# Side-chain changes in a minibinder for a DUF2255 family protein

The target is a DUF2255 family protein from a Gammaproteobacteria bacterium. Its binding site combines strand residues such as Asn41, loop residues such as Trp43 and Arg57, and helix residues such as Arg62 and Tyr102.

Target sequence: MGGRAGGARRGTVSRVPDDWGFSDAVDTVQLETGADAYSVNVWGVAVGPHFYVASSRGGGSRWAQHIVQTPVVRLRIDDAVYPLRASRVEDEAELATVTAAYVRKYEVEQGENFVTTAWVFRLDAREGS

The binder is a helical protein of 90 residues, and its starting design is the first baseline.

Starting sequence: MSEAEKKAKEALKNFLKDPTKKNFKILVKNLRIYFKSEGISISEFIEKKMGSINFFEFMKYIDDIIELLKKEGGNEELVSILEEIKENVD

In silico complex, binder last:
């Protein structure tokens, strides 16, 4: 489904929740970036009131570069689509918390490479949404 | 096509289609078997980088894996699938 324009646009636009805990049961979500509805299958985690995604290659992914150019994204979890705004997480404590959430959710055993290499994005409700 | 190659291709295709943690683990296992069956310097890379590789490290080093397979030759279908993973999974 990733990269196919039709698939990324099927969900119902949903009100952005203040708690993403329901996403803990969903391994793979979809992130739409850029003007052409380019969509990727990504892992993601809920921490506090926020949802996070990460580019393992930092700025080397097309979707991360789309966010640099325009931070408007759409997050799809199952049938629901959430209009969001991405910002890069640079705070070390926040990065450590997100890393721990990835470890807990996906059973990954690594810490340092994720914190030092990945670009982690926090997804928030757009202003006025 | 060897059995190791068939299983590696299937694991990569399944991960591309549905990148779950389960499918990632199957992918890493079968890719390691394939590299070992080829008996080449890729095995040394796997031992050093992929011995306990997680998803983020795999994606971080995916270009290195692709380049190594291109250098060895005869891995065009595996390279094609890895290129699709690089573009469609994270």
């Amino acid at each position: 489904m990733g990269g196919r324009a039709g698939g990324a646009r099927r969900g119902t636009v949903s009100r952005v929740p203040d708690d993403w805990g329901f996403s803990d049961a969903v391994d793979t979500v979809q992130l739409e970036t850029g003007a052409d509805a380019y969509s990727v299958n990504v892992w993601g985690v809920a921490v506090g009131p926020h949802f996070y995604v990460a580019s393992s290659r930092g700025g080397g992914s097309r979707w991360a570069q789309h966010i640099v150019q325009t931070p408007v994204v759409r997050l799809r979890i199952d049938d629901a689509v959430y209009p969001l705004r991405a910002s890069r997480v640079e705070d070390e404590a926040e990065l450590a918390t997100v890393t721990a959430a990835y470890v807990r959710k996906y059973e990954v055993e690594q810490g340092e490479n994720f914190v030092t290499t990945a670009w982690v994005f926090r997804l928030d409700a757009r202003e006025g949404s | 096509m060897s059995e190791a190659e068939k299983k590696a291709k299937e694991a990569l295709k399944n991960f591309l289609k549905d990148p779950t943690k389960k499918n990632f683990k199957i992918l890493v296992k079968n890719l390691r078997i394939y590299f070992k069956s080829e008996g080449i310097s890729i095995s040394e890379f796997i031992e050093k980088k992929m011995g306990s590789i997680n998803f983020f490290e795999f994606m971080k080093y995916i270009d290195d894996i692709i380049e190594l397979l291109k250098k060895e030759g005869g891995n065009e279908e595996l390279v094609s699938i890895l290129e699709e993973i690089k573009e469609n999974v994270d």

All structures and binding outcomes here come from computation, not experiment. Changed residues belong to the binder, and their contact partners belong to the target.

## Trial 1: lysine 21 to isoleucine, lysine 60 to arginine, glutamate 87 to arginine

Lys21 lies against Asp27, Trp43 and Tyr106, and hydrogen-bonds to Asp27 and the Lys105 backbone. Lys60 hydrogen-bonds to Thr117, and Glu87 forms a salt bridge with Arg62.

Against the target, this variant is predicted to perform worse than the baseline, which stays. It has no reliable placement. Isoleucine lacks lysine's hydrogen-bonding tip, and Arg87 would face another positive charge, so either could contribute.

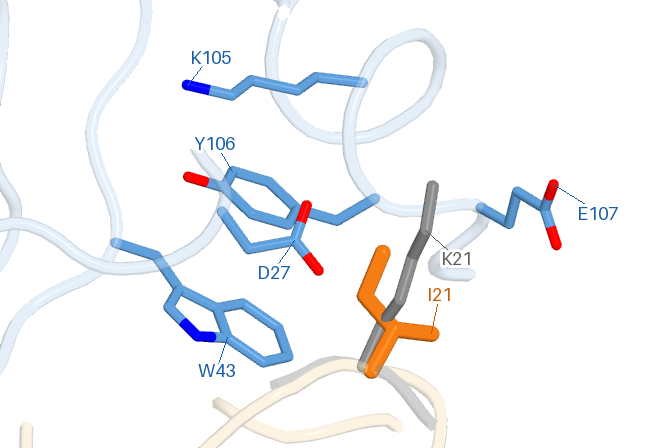
Lysine 21 to isoleucine near the target's Asp27, Trp43 and Tyr106, with the old side chain gray, the new one orange and target residues blue. Dashes in these pictures mark polar contacts in a single prediction; a bond that most other predictions lack is treated as absent in the text.

## Trial 2: proline 19 to glutamine, methionine 59 to leucine, lysine 60 to isoleucine

Pro19, in a loop, rests on Thr28 and Asn41 while its backbone bonds to Thr28 and Trp43. Met59 touches Ser56, and Lys60 bonds to Thr117.

Basically, these changes push predicted binding downward, and they are dropped. Most contacts survive: Gln19 adds a hydrogen bond to Asn41, while Ile60 touches Thr117 without bonding. Losing proline's rigidity may matter, but the contacts do not settle the cause.

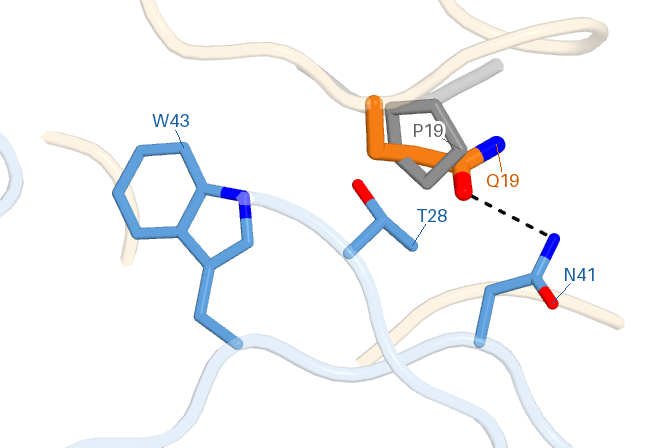
Proline 19 to glutamine beside the target's Thr28, Asn41 and Trp43.

## Trial 3: lysine 21 to isoleucine, phenylalanine 56 to glutamate

Lys21 lies along Trp43 and Tyr106. Phe56, in the fourth helix, nestles among Ser56, Tyr102, Val108 and Phe114.

Versus the baseline, the pair is predicted to bind far worse and is discarded. No dependable complex emerges. Putting a carboxylate in a largely hydrophobic patch is probably costly, though the loss of Lys21 may also count.

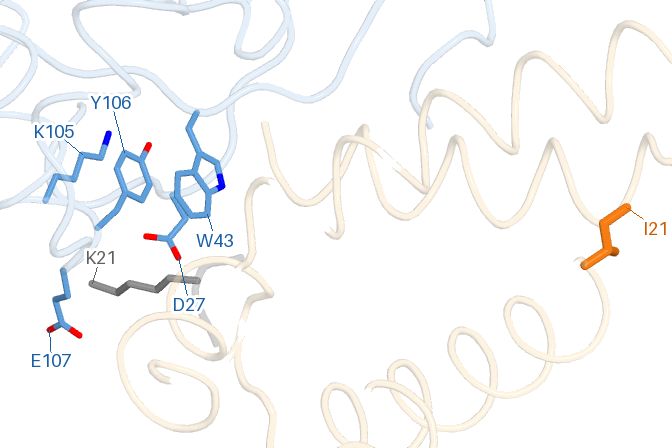
Lysine 21 to isoleucine, overlaid on the baseline's pose, with the target's Asp27, Trp43 and Tyr106.

## Trial 4: lysine 21 to phenylalanine, glutamate 87 to methionine

Lys21 combines aromatic packing with hydrogen bonding, and Glu87 pairs with Arg62.

Our model estimates that these changes greatly diminish binding, so the baseline holds. The binder's position is uncertain. Both replacements are nonpolar, and presumably neither can supply the polar interactions it displaces.

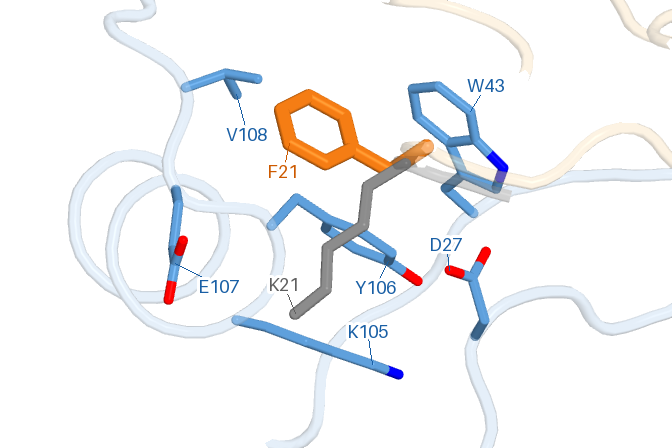
Lysine 21 to phenylalanine near the target's Asp27, Trp43 and Tyr106.

## Trial 5: proline 19 to leucine, lysine 21 to alanine

Pro19 and Lys21 sit close together, covering Asp27, Thr28, Asn41 and Trp43.

Computed for this pair: much weaker binding to the target, and neither change is kept. No trustworthy pose is found. Leucine may loosen the loop, while alanine lacks the reach to lie along Trp43 and Tyr106.

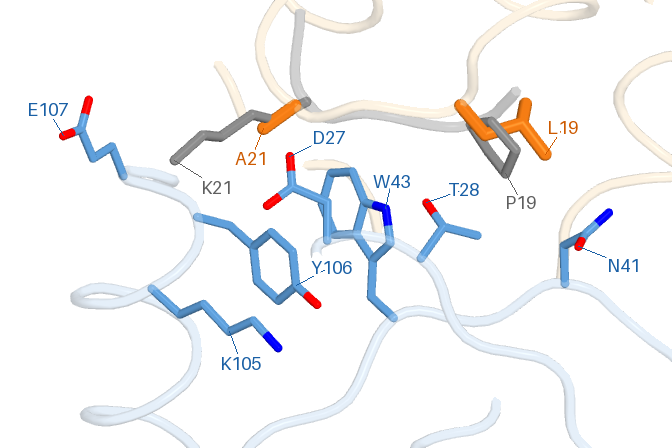
Proline 19 to leucine and lysine 21 to alanine, with the target's Thr28, Asn41, Trp43 and Tyr106.

## Trial 6: lysine 21 to alanine, aspartate 90 to proline

Lys21 contacts Asp27, Trp43 and Tyr106. Asp90, the binder's last residue, pairs backbones with Asn41 and hydrogen-bonds to Ser56 and Trp63.

With these changes, affinity for the target will probably fall sharply, and the baseline remains. The binding arrangement is unresolved. Proline has neither a backbone NH nor a carboxylate, so it likely cannot sustain that network, although Ala21 clouds the attribution.

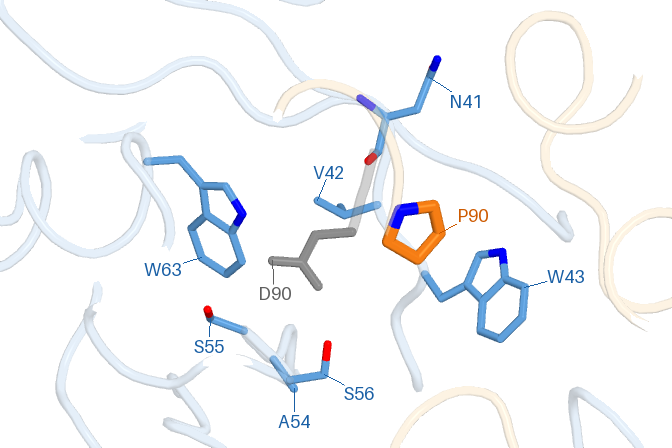
Aspartate 90 to proline among the target's Asn41, Ser55, Ser56 and Trp63.

## Trial 7: glutamate 87 to aspartate, asparagine 88 to lysine

Glu87 pairs with Arg62 and bonds through its backbone to Tyr38. Asn88 makes a backbone-to-backbone hydrogen bond with Asn41.

Against the target, the variant is predicted to perform on par with the baseline and is not adopted. Asp87 keeps the salt bridge and adds contact with Tyr38, while Lys88 keeps the backbone bond. Preserving the charge at 87 and the backbone at 88 seems sufficient.

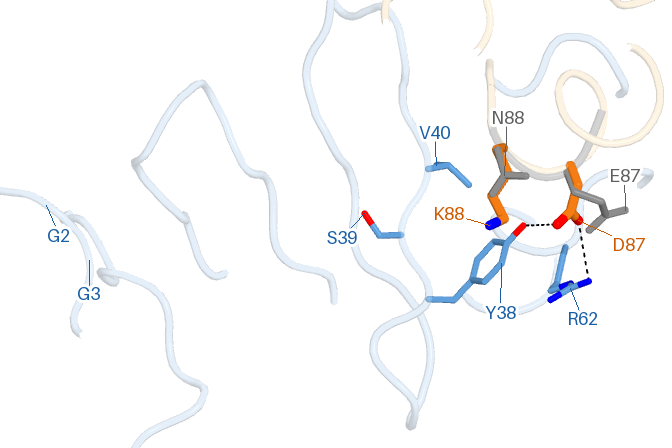
Glutamate 87 to aspartate and asparagine 88 to lysine beside the target's Tyr38, Val40 and Arg62.

## Trial 8: phenylalanine 55 to methionine, lysine 60 to alanine

Phe55 leans on Trp43, and Lys60 reaches Thr117.

Basically, the pair pushes predicted binding upward and becomes the baseline. Met55 still meets Trp43, while Ala60 gives up Thr117 and only grazes Ser56 and Arg57. Flexible methionine may fit the tryptophan better, or removing a long, positive side chain near Arg57 may help. The two effects cannot be separated.

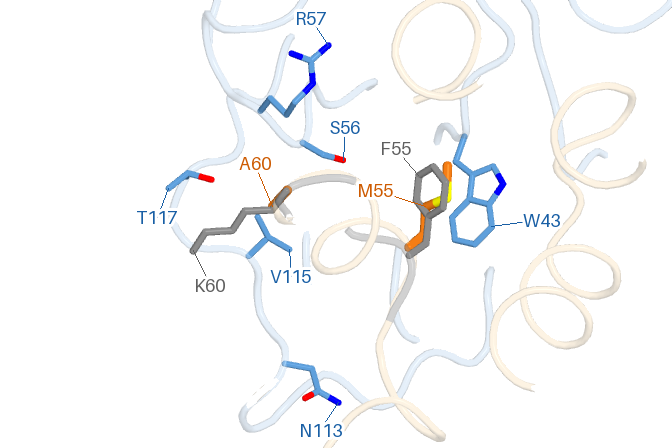
Phenylalanine 55 to methionine and lysine 60 to alanine, with the target's Trp43, Arg57 and Thr117.

## Trial 9: phenylalanine 45 to asparagine, phenylalanine 56 to leucine, valine 89 to serine

In this baseline, Phe56 sits against Ala54, Ser56 and Tyr102. Phe45 has no lasting target contact, and Val89 brushes Asn41.

Versus the baseline, this variant is expected to bind worse and is set aside. Leu56 loses Ala54, with contacts at the other two positions unchanged. Leucine may fill the patch less well, and polar Asn45 could disturb the binder's own packing.

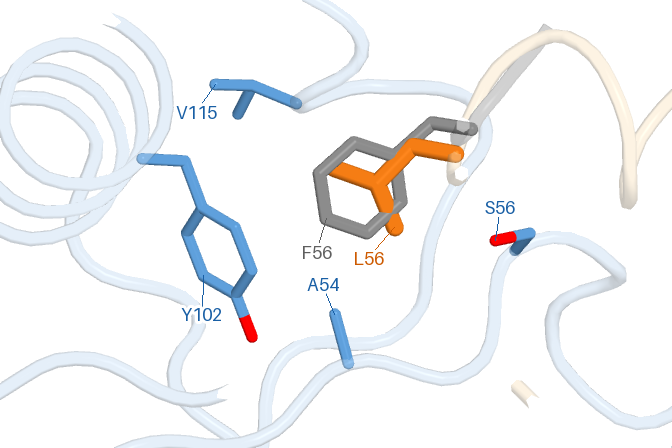
Phenylalanine 56 to leucine near the target's Ala54, Ser56 and Tyr102.

## Trial 10: proline 19 to leucine, phenylalanine 56 to tyrosine

Pro19 rests on Thr28 and Asn41, and Phe56 on Ala54, Ser56 and Tyr102.

Our model estimates that the pair greatly diminishes binding, leaving the baseline in place. It yields no credible docked position. A looser loop or a poorly accommodated tyrosine hydroxyl could be responsible.

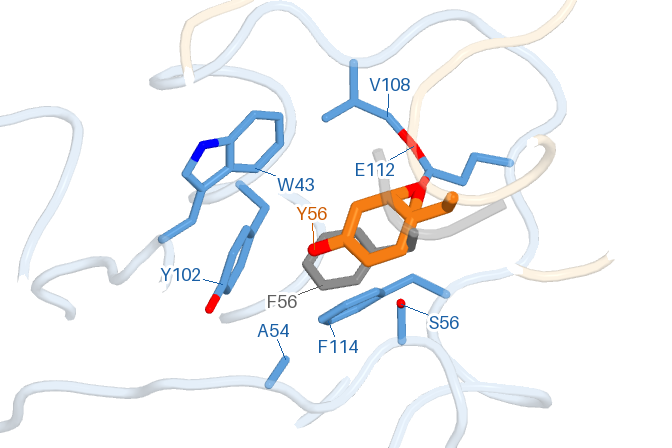
Phenylalanine 56 to tyrosine among the target's Trp43, Ala54, Tyr102 and Phe114.

## Trial 11: glutamate 57 to glutamine, asparagine 88 to leucine

Glu57 now only skims Asn113, and Asn88 pairs backbones with Asn41.

Computed for these changes: essentially unaltered binding, and they are not carried forward. Gln57 makes no persistent contact, and Leu88 retains the backbone bond. As with lysine, the side chain at 88 appears to matter little.

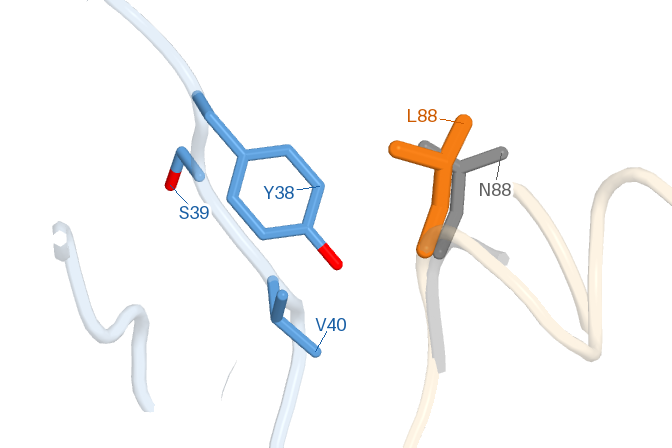
Asparagine 88 to leucine beside the target's Tyr38, Ser39 and Val40.

## Trial 12: glutamate 57 to alanine, lysine 86 to glutamate

Glu57 lightly touches Asn113. Lys86 lies against Arg57 despite their like charges and bonds to it through the backbone.

With this pair, affinity will probably stay about the same, so the baseline stands. Ala57 has no stable contact. Glu86 keeps its hold on Arg57 and adds a salt bridge, as does the binder's Asp63. Competition from water may explain why these ion pairs bring no clear gain.

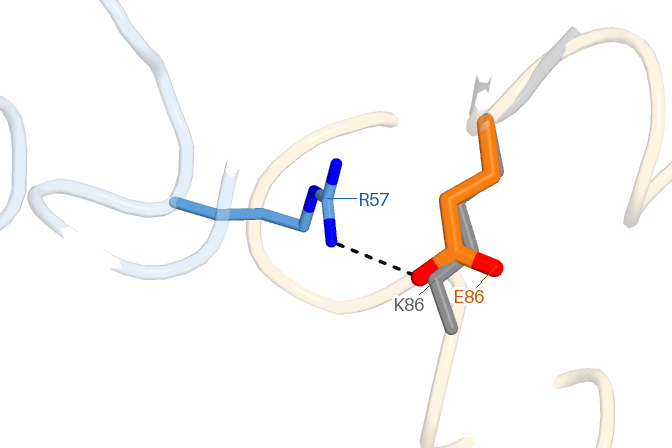
Lysine 86 to glutamate next to the target's Arg57.

## Trial 13: leucine 16 to tyrosine, phenylalanine 56 to tyrosine, glutamate 87 to arginine

Leu16 grazes Asn41, Phe56 contacts Ala54, Ser56 and Tyr102, and Glu87 pairs with Arg62.

Against the target, this variant is predicted to perform far worse than the baseline and is dropped. Tyr16 leaves Asn41, Tyr56 trades Ala54 for Phe114, and Arg87 loses the salt bridge. Reversing the charge opposite Arg62 is a plausible cause, though either tyrosine may contribute.

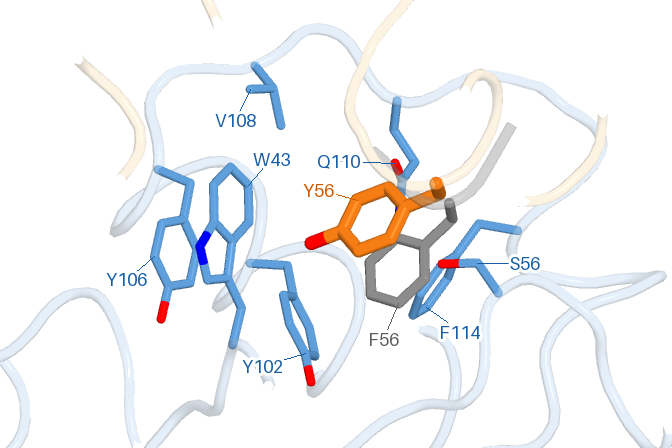
Phenylalanine 56 to tyrosine near the target's Ser56, Tyr102 and Phe114.

## Trial 14: leucine 16 to histidine, lysine 22 to arginine, lysine 86 to isoleucine

Leu16 brushes Asn41, Lys22 makes no regular contact, and Lys86 lies against Arg57.

Basically, these changes push predicted binding downward, and none is retained. Contacts at 16 and 22 are unchanged, but Ile86 loses the backbone bond and most of the contact with Arg57. Branched isoleucine may lie along arginine less easily than lysine or glutamate does.

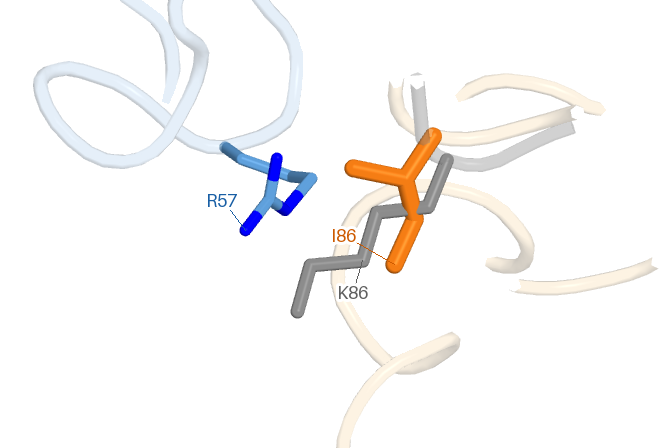
Lysine 86 to isoleucine next to the target's Arg57.

## Trial 15: lysine 17 to aspartate, glutamate 57 to alanine, glutamate 72 to lysine

Lys17 grazes Asn41, Glu57 grazes Asn113, and Glu72 has no lasting contact.

Versus the baseline, this variant is predicted to bind better and replaces it. None of the new side chains touches the target consistently, so contacts do not explain the gain. Ala57 also appeared in the level result of trial 12 and cannot be singled out.

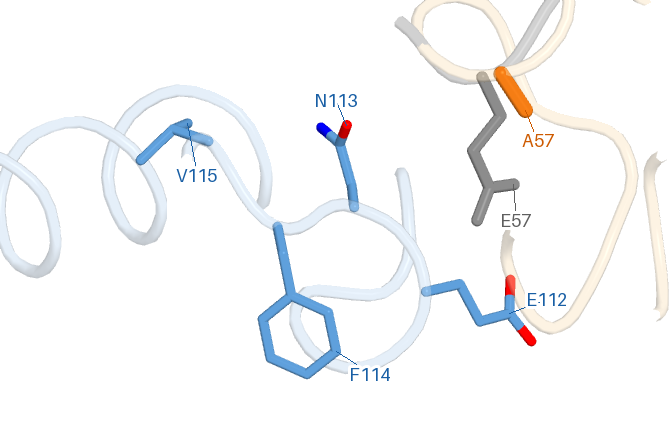
Glutamate 57 to alanine near the target's Glu112, Asn113 and Phe114.

## Trial 16: valine 28 to glutamine, glutamate 84 to aspartate

Val28, in the second helix, and Glu84, in the fifth, have no regular target partners.

Our model estimates that the pair boosts binding, making it the new baseline. Neither replacement gains a contact, so the effect is presumably indirect, perhaps through the binder's shape.

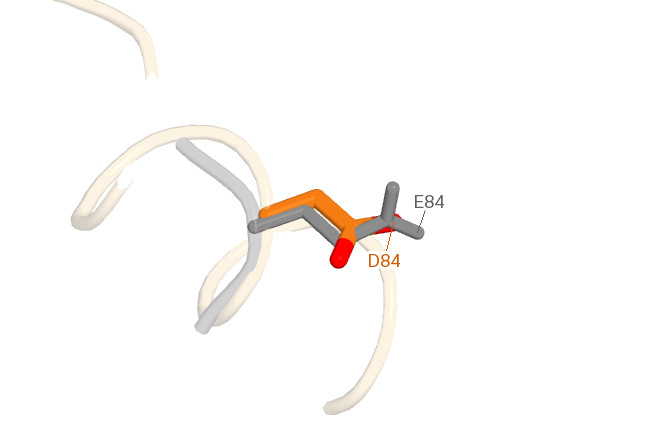
Glutamate 84 to aspartate, with no target residue close enough to draw.

## The resulting design

The best design overall carries the changes from trials 8, 15 and 16: Asp17, Gln28, Met55, Ala57, Ala60, Lys72 and Asp84. It is predicted to bind far better than the start, with a confidently modelled interface.

Final sequence: MSEAEKKAKEALKNFLDDPTKKNFKILQKNLRIYFKSEGISISEFIEKKMGSINMFAFMAYIDDIIELLKKKGGNEELVSILEDIKENVD

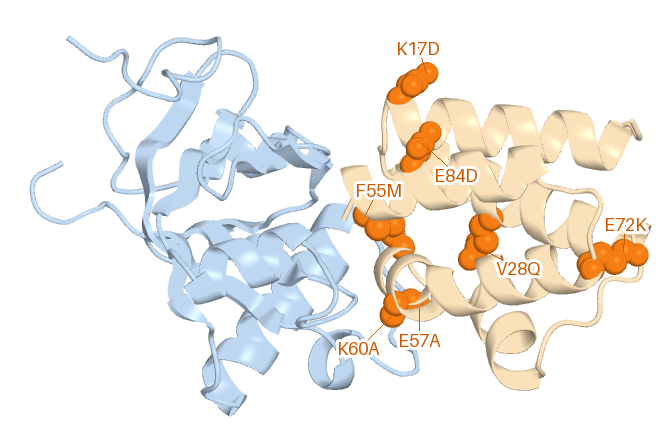
The final complex, with the target pale blue, the binder pale orange and side chains that differ from the start as orange spheres.

## What this target wants

The predictions favor keeping the binder's main contacts, although no change was tested alone. Rigid Pro19 suits the target's Thr28 and Asn41. Position 21 favors lysine, whose stem lies on Trp43 and Tyr106 and whose tip, like that of the binder's Lys25, pairs with Glu107 in the final model. Phe56 supplies a nonpolar ring for the target's Trp43, Tyr102 and Phe114, and methionine at 55 is favored together with alanine at 60.

At the binder's C-terminal end, the predictions favor lysine or glutamate at 86 against Arg57, an acid at 87 opposite Arg62, and Asp90 bonded to Ser56 and Trp63. Position 88 tolerates varied side chains while its backbone pairs with Asn41.

The changes to avoid, each seen only in variants with weaker predicted binding, are leucine or glutamine at 19, nonpolar residues at 21, glutamate, leucine or tyrosine at 56, isoleucine at 86, arginine or methionine at 87, and proline at 90.